# Shaping an antibody against YtxJ, mutation by mutation

The surface this antibody covers on YtxJ, a bacillithiol system protein from Sphingobacterium, is built from two helical stretches and nearby loops. Hydrophobic leucine, isoleucine and phenylalanine side chains lie there among polar and charged ones.

The target sequence: MNWVPLNNLDQLQQILDSQQVCAIFKHSTTCGISGMAKKNFERFANLSDKSYDVYYLDLLAFREISNQIASIWHIQHQSPQLLILQGDTCIFNASHGEIDFDDLVTYLK

The starting antibody Fv, with its heavy and light variable domains: VH: EVQLVESGGGLVQPGGSLRLSCAASGFTLSKYTIHWVRQAPGKGLEWVASINLIKGTISYADSVKGRFTISADTSKNTAYLQMNSLRAEDTAVYYCAREWILERRNGVINLGILEYWGQGTLVTVSS VL: DIQMTQSPSSLSASVGDRVTITCRASQSIDDKLAWYQQKPGKAPKLLIYSANLLKSGVPSRFSGSRSGTDFTLTISSLQPEDFATYYCQQQDELPFTFGQGTKVEIK

Backbone model:
């Protein structure tokens, strides 16, 4: 599994222009629940034969990017949060304990 | 390559008029908000006017309201600033700038960031 | 209108110095602040947007930060090409307003 740092607005335009399904994992580095969700996600990814590219958004460093995501895709901000997006559409949204690596496998096939 | 090229500056007497042009290339003007920003000699930057070409929304700085008119011709990919009743304090280099947007299927999000600027055109208002 | 108070108005520095420039907004603007560089006879060039996000192609020695309504531009190791005038601009509402500028000169 490959974390792709999400740290500029050009990347959001790339996601909007793409027809391919993509994933964003929103994470707060100082939140224990968020840290556990990320560790669990990585653990299950390491057991998978397939490698996935997932955007990683550090919420403390890149608050404006999080604000734009909420505005663009009409999503209530949560931390941690997994978003599966296609163009202008959010096709899946899970937060906190509902974040599951199997959702990534389901949508990024 | 995104480019903005201003033209139409020059020397004009107080009370006179000039029309500035901002020719855009490398992008289609119709999706953007175009701004005019001026800089008096040796001074800072002052926002003058904007036109949001999707919504048709136009705004002016108080200092130019009623005297300046911003417009665009999308078929020529060009924005304009008509400047009437010019005063000495209007002397400046005039820049046009393109606001950074995020494009969606149903519209755009304006970011308030002036991403690309032209080279500027000098307007001198003097007797 | 939102006033942007920028300081200092000028500074002298040597190549390799760490330079900091500050900008204060008269009201909350969240992270909605951009930094521009302007060289003599040239248009402003965007460096940083949304307080701390680096525009593509801008060297990593440039950085931005925010504390409340106070914003800082930092150049970690000044290069010869960095001698210029720097402006902040609030991105929050029209009329867009700029700081008065900071001229960075060779010591």
């Amino acid at each position: 599994m490959n974390w792709v740092p999400l740290n500029n607005l050009d990347q959001l335009q790339q996601i909007l222009d793409s027809q391919q399904v993509c994933a964003i994992f929103k994470h707060s580095t100082t939140c224990g629940i968020s840290g556990m969700a990320k560790k669990n996600f990585e653990r299950f990814a390491n057991l998978s034969d397939k490698s996935y590219d997932v955007y990683y958004l550090d919420l403390l460093a890149f608050r404006e990017i999080s604000n734009q995501i909420a505005s663009i895709w009409h999503i209530q901000h949560q931390s941690p949060q997994l978003l599966i997006l296609q163009g202008d559409t959010c096709i899946f949204n899970a937060s906190h304990g509902e974040i599951d690596f199997d959702d990534l496998v389901t949508y990024l096939k | 390559e995104v480019q903005l090229v201003e033209s139409g500056g020059g020397l004009v007497q107080p009370g006179g008029s000039l029309r500035l042009s901002c020719a855009a290339s490398g992008f289609t003007l119709s999706k953007y908000t175009i701004h005019w920003v001026r800089q008096a000699p040796g001074k800072g930057l002052e926002w003058v006017a904007s036109i949001n070409l999707i919504k048709g929304t136009i705004s002016y700085a108080d200092s130019v309201k009623g005297r300046f008119t911003i417009s665009a011709d999308t078929s020529k990919n060009t924005a304009y600033l008509q400047m009437n009743s010019l005063r000495a304090e209007d002397t400046a280099v005039y820049y046009c700038a393109r606001e950074w947007i995020l494009e969606r299927r149903n519209g755009v999000i304006n970011l308030g960031i002036l991403e690309y600027w032209g080279q500027g055109t000098l307007v001198t208002v003097s007797s | 209108d939102i006033q942007m108070t920028q300081s200092p108005s000028s500074l002298s520095a040597s190549v390799g110095d760490r330079v900091t420039i500050t900008c204060r907004a008269s009201q909350s603007i969240d992270d909605k602040l951009a930094w521009y560089q302007q060289k003599p006879g040239k248009a402003p060039k965007l460096l940083i947007y949304s307080a701390n996000l680096l525009k593509s192609g801008v060297p990593s020695r440039f950085s931005g930060s925010r504390s409340g309504t106070d914003f800082t531009l930092t150049i970690s190791s000044l290069q010869p090409e960095d001698f210029a005038t720097y402006y902040c601009q609030q991105q929050d509402e029209l009329p867009f307003t700029f700081g008065q500028g900071t001229k960075v000169e060779i010591k």

Every structure and outcome here is computed, with effects judged by comparing predicted interfaces and nothing measured in a lab. Numbering runs sequentially along each chain, without an antibody numbering scheme. Antibody residues are labelled heavy or light.

At the start, the heavy chain's CDR-H3 loop reaches across target Leu9, Gln13 and Ile72, while the light chain's CDR-L2 lies against target Phe62, Glu64 and Ile65. Each design is made from the running best and compared with it.

## 1. Heavy Glu103→Lys

Reversing a CDR-H3 charge with heavy Glu103→Lys leaves the modelled interaction about the same. Both residues hydrogen-bond to target Gln13 through the backbone, which probably explains why the side chain's charge matters so little. The starting antibody remains the running best.

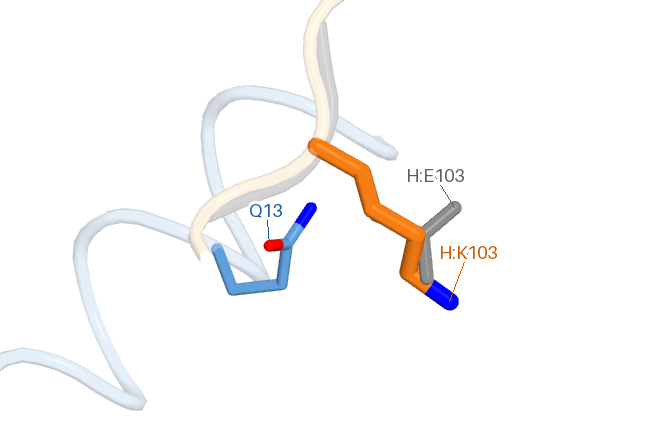
Heavy Glu103→Lys beside target Gln13, with the old side chain gray, the new one orange and the target blue. In every panel, a dashed line is a polar contact in that particular model; the description keeps to bonds found in a majority of the models.

## 2. Heavy Arg105→Val and light Leu53→Phe

Heavy Arg105→Val with light Leu53→Phe is predicted to destabilize the complex greatly. The arginine lay against target Asp88 and made a backbone hydrogen bond to it, while the CDR-L2 leucine nestled against target Phe62 and Ile65. The mutant has no reliable placement on the target. Phenylalanine may be too bulky for the leucine's spot, but either mutation could be responsible, and both are dropped.

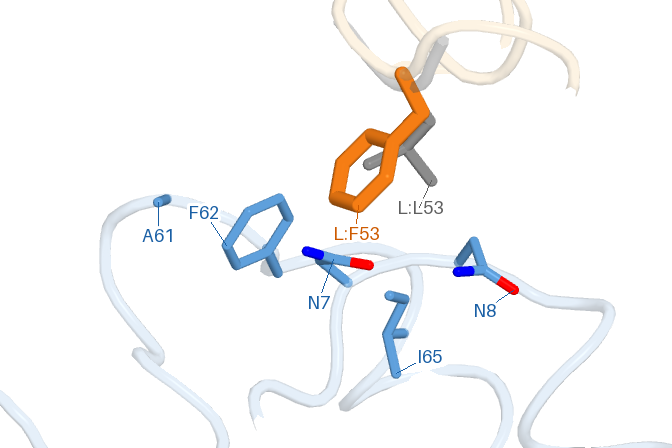
Light Leu53→Phe, overlaid on the earlier pose, near target Asn7, Asn8, Ala61, Phe62 and Ile65.

## 3. Heavy Leu102→His and Glu103→Thr

With heavy Leu102→His and Glu103→Thr, the modelled interaction gets far weaker. The leucine rested on target Gln13 and Ile72, next to its neighbour's backbone bond to Gln13. Now the prediction cannot settle on a binding position. A polar histidine plausibly suits the greasy isoleucine less well, though the threonine may contribute too. Neither is kept.

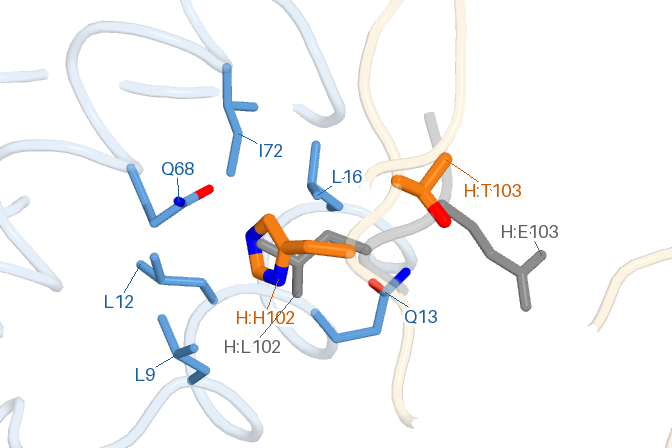
Heavy Leu102→His and Glu103→Thr among target Leu9, Leu12, Gln13, Leu16, Gln68 and Ile72.

## 4. Light Gln91→Tyr

Light Gln91→Tyr, in CDR-L3, is predicted to stabilize the complex, and this design becomes the running best. Neither residue touches the target consistently. Elsewhere, however, light Lys55 gains a salt bridge to target Asp10, and light Ser56 gains a hydrogen bond to it. The effect seems indirect: the larger aromatic side chain may adjust how the antibody's loops sit together.

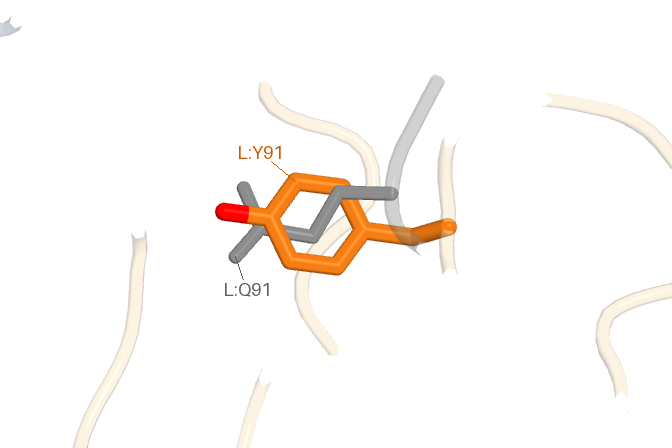
Light Gln91→Tyr, with no target residue close enough to draw.

## 5. Heavy Leu114→Ile

Heavy Leu114→Ile makes little difference to predicted stability and is not carried forward. This CDR-H3 position has no lasting target contact with either side chain. Salt bridges from light Asp30 and Asp31 to target Arg63 disappear, as does the bond from light Ser56 to target Asp10, so those links may be worth little.

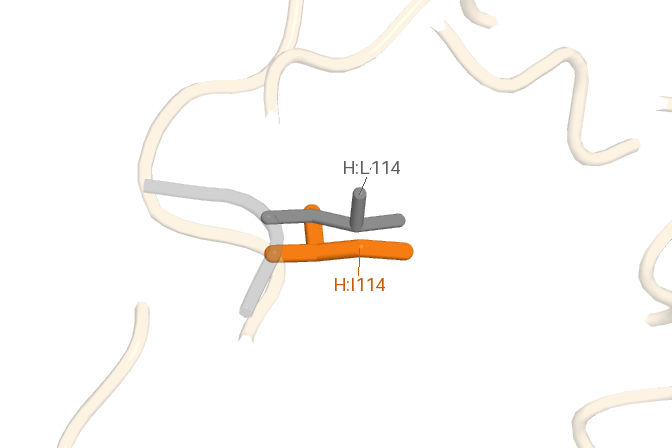
Heavy Leu114→Ile, too far from the target for any of its residues to appear.

## 6. Heavy Leu102→Lys and light Asp31→Asn

Pairing heavy Leu102→Lys with light Asp31→Asn weakens the modelled interaction sharply. In the running best, the leucine sits against target Gln68 and Ile72, and the CDR-L1 aspartate pairs with target Arg63. The mutant's docking is uncertain. Putting a charge against a hydrophobic surface is a likely cost, and removing the salt bridge may add to it. The pair is discarded.

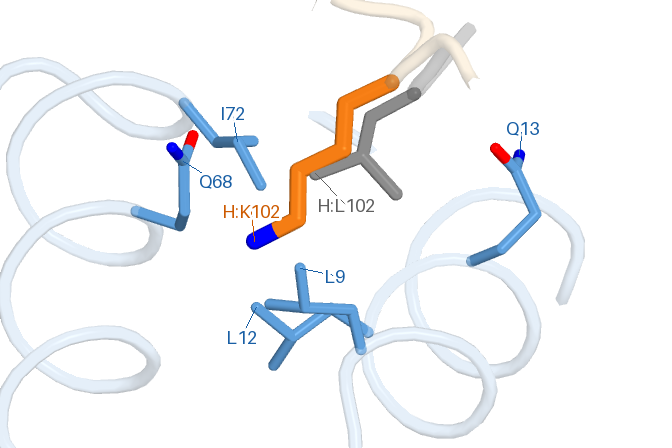
Heavy Leu102→Lys, laid onto the earlier pose, with target Leu9, Leu12, Gln13, Gln68 and Ile72.

## 7. Heavy Ile109→Pro and Leu111→Asp

Heavy Ile109→Pro and Leu111→Asp are predicted to destabilize the complex severely. The original CDR-H3 residues covered target Ile72 and Leu9, respectively. Neither replacement keeps a steady contact, and the antibody adopts a different pose. Proline restricts the backbone and aspartate is costly to bury, so either could spoil this hydrophobic fit. The running best stands.

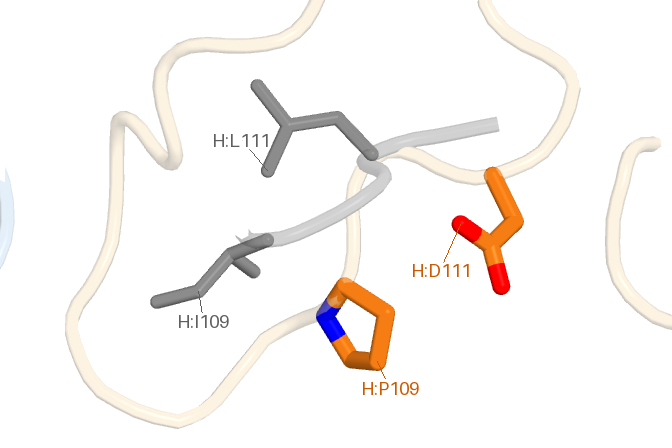
Heavy Ile109→Pro and Leu111→Asp, with the old binder laid onto the new pose and no target residue near enough to draw.

## 8. Heavy Glu103→Ile and light Lys55→Glu

After heavy Glu103→Ile and light Lys55→Glu, the modelled interaction is much weaker, and both are dropped. The old residues supplied the backbone bond to target Gln13 and the salt bridge to target Asp10. No trustworthy arrangement emerges for the new ones. A glutamate facing Asp10 would turn attraction into repulsion, a reasonable explanation, although the isoleucine is not tested alone.

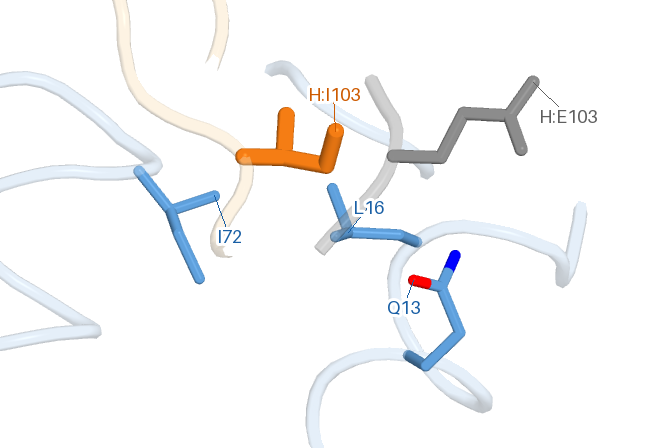
Heavy Glu103→Ile, superimposed on the earlier pose, near target Gln13, Leu16 and Ile72.

## 9. Light Leu54→Val and Lys55→Gln

The CDR-L2 mutations light Leu54→Val and Lys55→Gln bring a large predicted loss of stability and are set aside. The leucine only grazed target Asn8, whereas the lysine paired with target Asp10. The mutant cannot be placed with confidence. Neutral glutamine cannot form a salt bridge, which again suggests the positive charge matters, though valine could also disturb the loop.

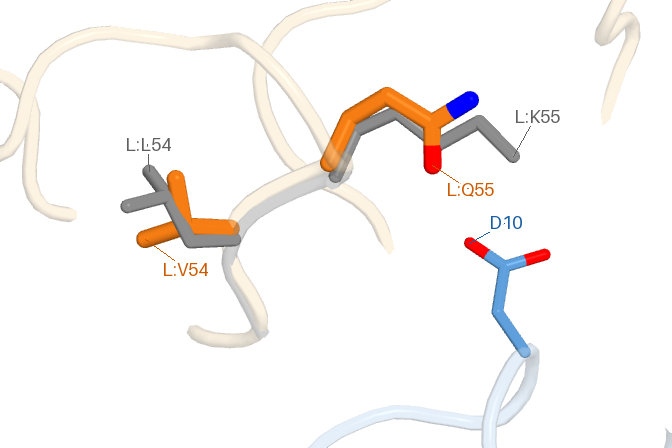
Light Leu54→Val and Lys55→Gln, overlaid on the earlier pose, beside target Asp10.

## 10. Heavy Glu103→Ser and light Asn52→Val

With heavy Glu103→Ser and light Asn52→Val, the modelled interaction gets stronger, and both join light Tyr91 in the running best. Serine preserves the backbone bond to target Gln13. In CDR-L2, valine gives up the asparagine's hydrogen bond to the backbone of target Ala61 and merely brushes that residue. These contacts do not explain the gain, and neither mutation can take the credit alone.

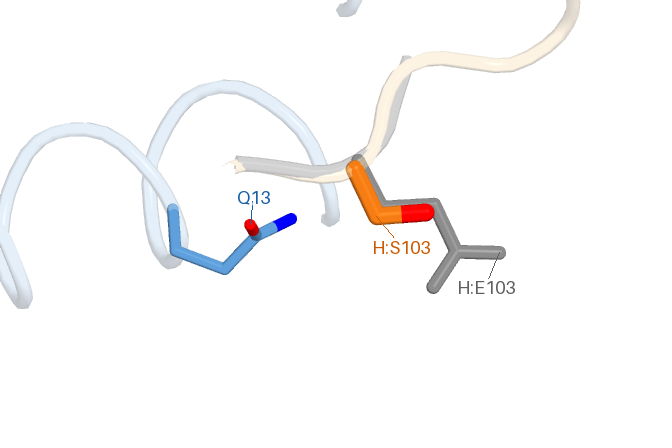
Heavy Glu103→Ser next to target Gln13.

## 11. Heavy Ser103→Glu and light Leu53→Ile

Heavy Ser103→Glu, a reversion, together with light Leu53→Ile leaves predicted stability essentially level, so the running best is unchanged. The backbone bond to target Gln13 persists, and isoleucine covers target Phe62 and Ile65 as leucine did. Light Tyr49 gains packing against target Asn8, while heavy Arg104 loses it against target Leu16. A hydrophobic side chain of the same size seems acceptable at light position 53.

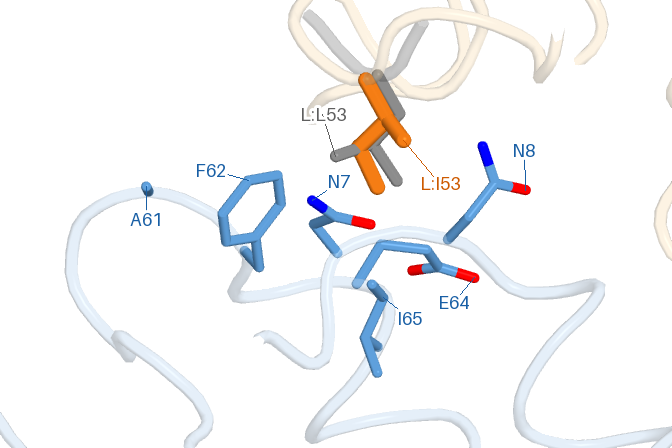
Light Leu53→Ile among target Asn7, Asn8, Ala61, Phe62, Glu64 and Ile65.

## 12. Heavy Leu102→Ala and light Leu54→Trp

Combining heavy Leu102→Ala with light Leu54→Trp makes the modelled interaction far weaker. The heavy leucine contacted target Gln68 and Ile72, and the light one made a backbone hydrogen bond to target Asn8. Without a dependable structure for the mutant, the cause is an inference: alanine may leave a gap, or tryptophan may crowd CDR-L2. Neither goes forward.

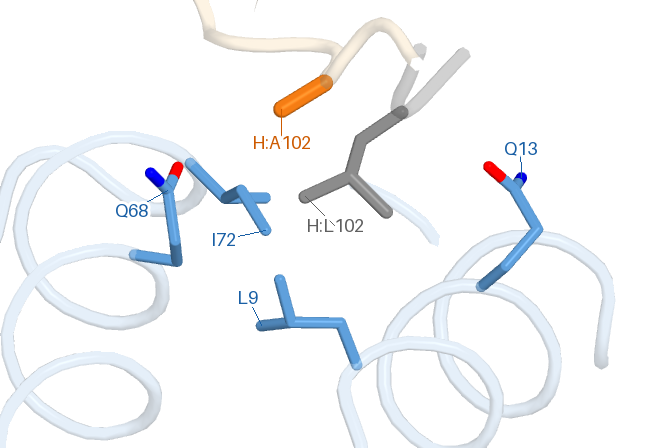
Heavy Leu102→Ala, laid onto the earlier pose, with target Leu9, Gln13, Gln68 and Ile72.

## 13. Heavy Leu111→Val and light Leu53→Ile

Heavy Leu111→Val with light Leu53→Ile is predicted to leave the complex about as stable, and the pair is not adopted. Valine still meets target Leu9, and isoleucine keeps target Phe62 and Ile65 while adding Asn7 and Asn8.

Heavy Leu102 and Arg104 gain packing, and heavy Glu115 no longer sits close to the like-charged target Asp10. Against that, light Tyr49 and Leu54 lose their hydrogen bonds to target Asn8. The gains and losses may simply cancel.

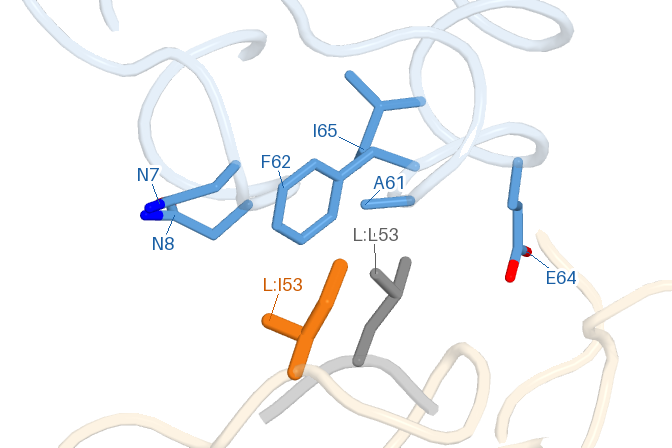
Light Leu53→Ile shown with target Asn7, Asn8, Ala61, Phe62, Glu64 and Ile65.

## 14. Heavy Leu102→Lys and Ser103→Arg

Heavy Leu102→Lys and Ser103→Arg are predicted to destabilize the complex substantially, and both are dropped. They replace residues that leaned on target Gln68 and Ile72 and bonded to target Gln13, and no convincing binding mode remains. Since heavy position 103 accepted a positive charge in design 1, suspicion falls on losing the leucine, although adjacent positive charges could bring their own penalty.

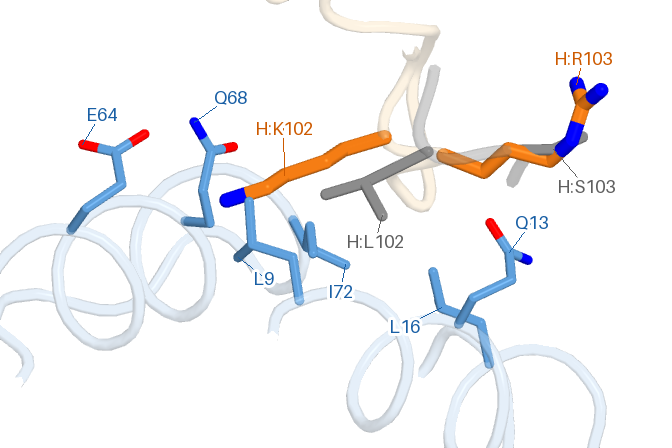
Heavy Leu102→Lys and Ser103→Arg, overlaid on the earlier pose, with target Leu9, Gln13, Leu16, Glu64, Gln68 and Ile72.

## 15. Heavy Arg104→Trp and light Ser56→Tyr

Heavy Arg104→Trp and light Ser56→Tyr strengthen the modelled interaction, and both enter the running best. The arginine lay along target Leu16 and Ile72, hydrogen-bonding to target His74 and the Ile72 backbone. Tryptophan loses those bonds, keeps the packing and extends it to target Asp88.

The tyrosine trades serine's hydrogen bond to target Asp10 for glancing contact with Asn8 and Asp10, and heavy Leu102 eases off target Ile72. A broad ring may cover the hydrophobic patch better than a charged arginine does, but the two mutations are not tested separately.

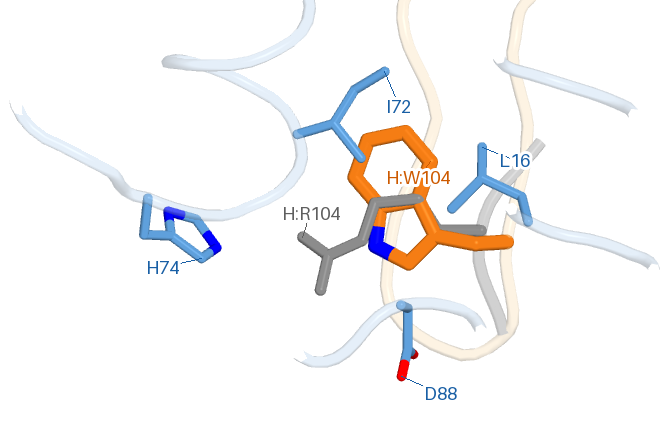
Heavy Arg104→Trp with target Leu16, Ile72, His74 and Asp88.

## 16. Heavy Ile101→Ala and light Tyr49→Glu

With heavy Ile101→Ala and light Tyr49→Glu, predicted stability falls steeply, so neither is kept. Both isoleucine and alanine only skim target Gln13. The framework tyrosine, though, lay against target Leu9 and hydrogen-bonded to its backbone and to target Asn8. Glutamate retains only the packing.

Lost bonds and a charge beside a leucine are plausible costs, and alanine might also loosen CDR-H3. New contacts from light Lys55 and Tyr56 to target Asp10 do not compensate.

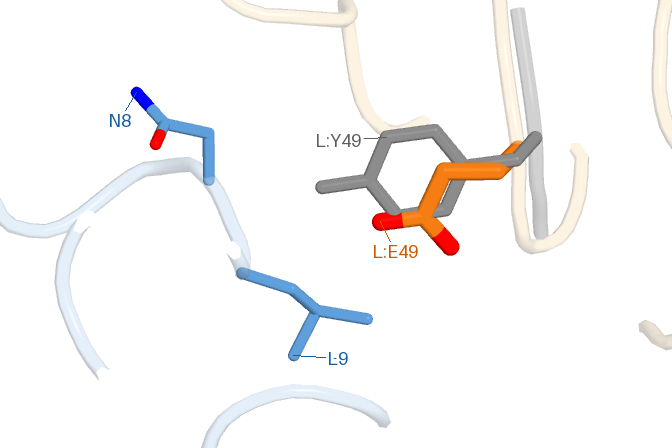
Light Tyr49→Glu beside target Asn8 and Leu9.

## 17. Heavy Leu102→Trp and light Leu54→Phe

Heavy Leu102→Trp plus light Leu54→Phe leaves the modelled interaction much weaker, and the running best holds. The heavy leucine made only faint contact with target Leu9, Gln13, Gln68 and Ile72, and the light leucine's backbone bonded to target Asn8. The mutant's position is unresolved. Either ring may be too large for the space a leucine occupied.

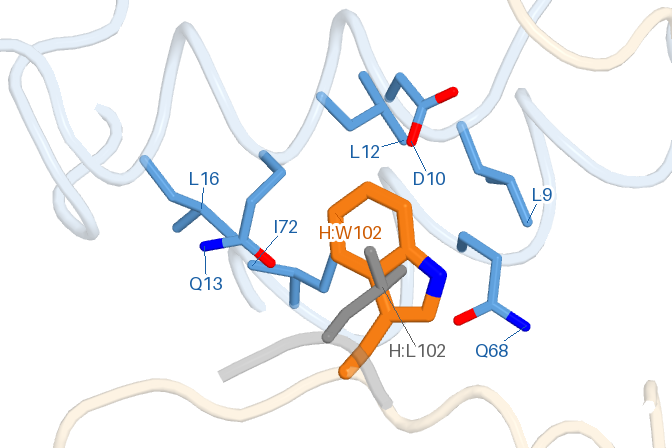
Heavy Leu102→Trp among target Leu9, Asp10, Leu12, Gln13, Leu16, Gln68 and Ile72.

## The resulting antibody

Design 15 is the overall best, with a modelled interaction far stronger than at the start and a confidently predicted interface. It carries heavy Glu103→Ser and Arg104→Trp, and light Asn52→Val, Ser56→Tyr and Gln91→Tyr.

Its sequence: VH: EVQLVESGGGLVQPGGSLRLSCAASGFTLSKYTIHWVRQAPGKGLEWVASINLIKGTISYADSVKGRFTISADTSKNTAYLQMNSLRAEDTAVYYCAREWILSWRNGVINLGILEYWGQGTLVTVSS VL: DIQMTQSPSSLSASVGDRVTITCRASQSIDDKLAWYQQKPGKAPKLLIYSAVLLKYGVPSRFSGSRSGTDFTLTISSLQPEDFATYYCQQYDELPFTFGQGTKVEIK

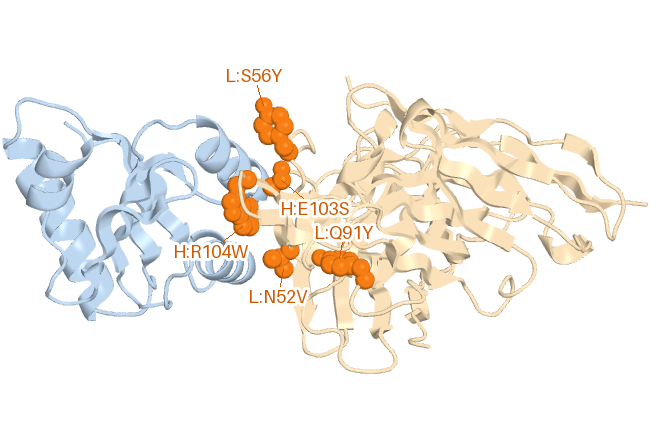
The whole final complex, with the target pale blue, the binder pale orange and side chains that differ from the start as orange spheres.

## What YtxJ wants from a binder

The predictions favor hydrophobic cover over target Leu9, Leu16 and Ile72, supplied by heavy Trp100, Trp104, Ile109 and Leu111, with valine tolerated at 111. They also favor keeping heavy Leu102: every design replacing it fares far worse, although each carries a second mutation. Heavy position 103 bonds through its backbone and accepts glutamate, lysine or serine.

On the light chain, they favor Tyr49 against target Asn8 and Leu9, leucine or isoleucine at 53 against target Phe62, and a positive Lys55 opposite target Asp10. Light Asp30 and Asp31 complement target Arg63, though those bridges seem less important. Light Tyr91, the only gain traced to a single mutation, helps without steady target contact.

What the predictions disfavor, judging from paired mutations, is charge on the hydrophobic contacts, proline at heavy 109, an aromatic ring at light 53, and replacing light Leu54 or Lys55.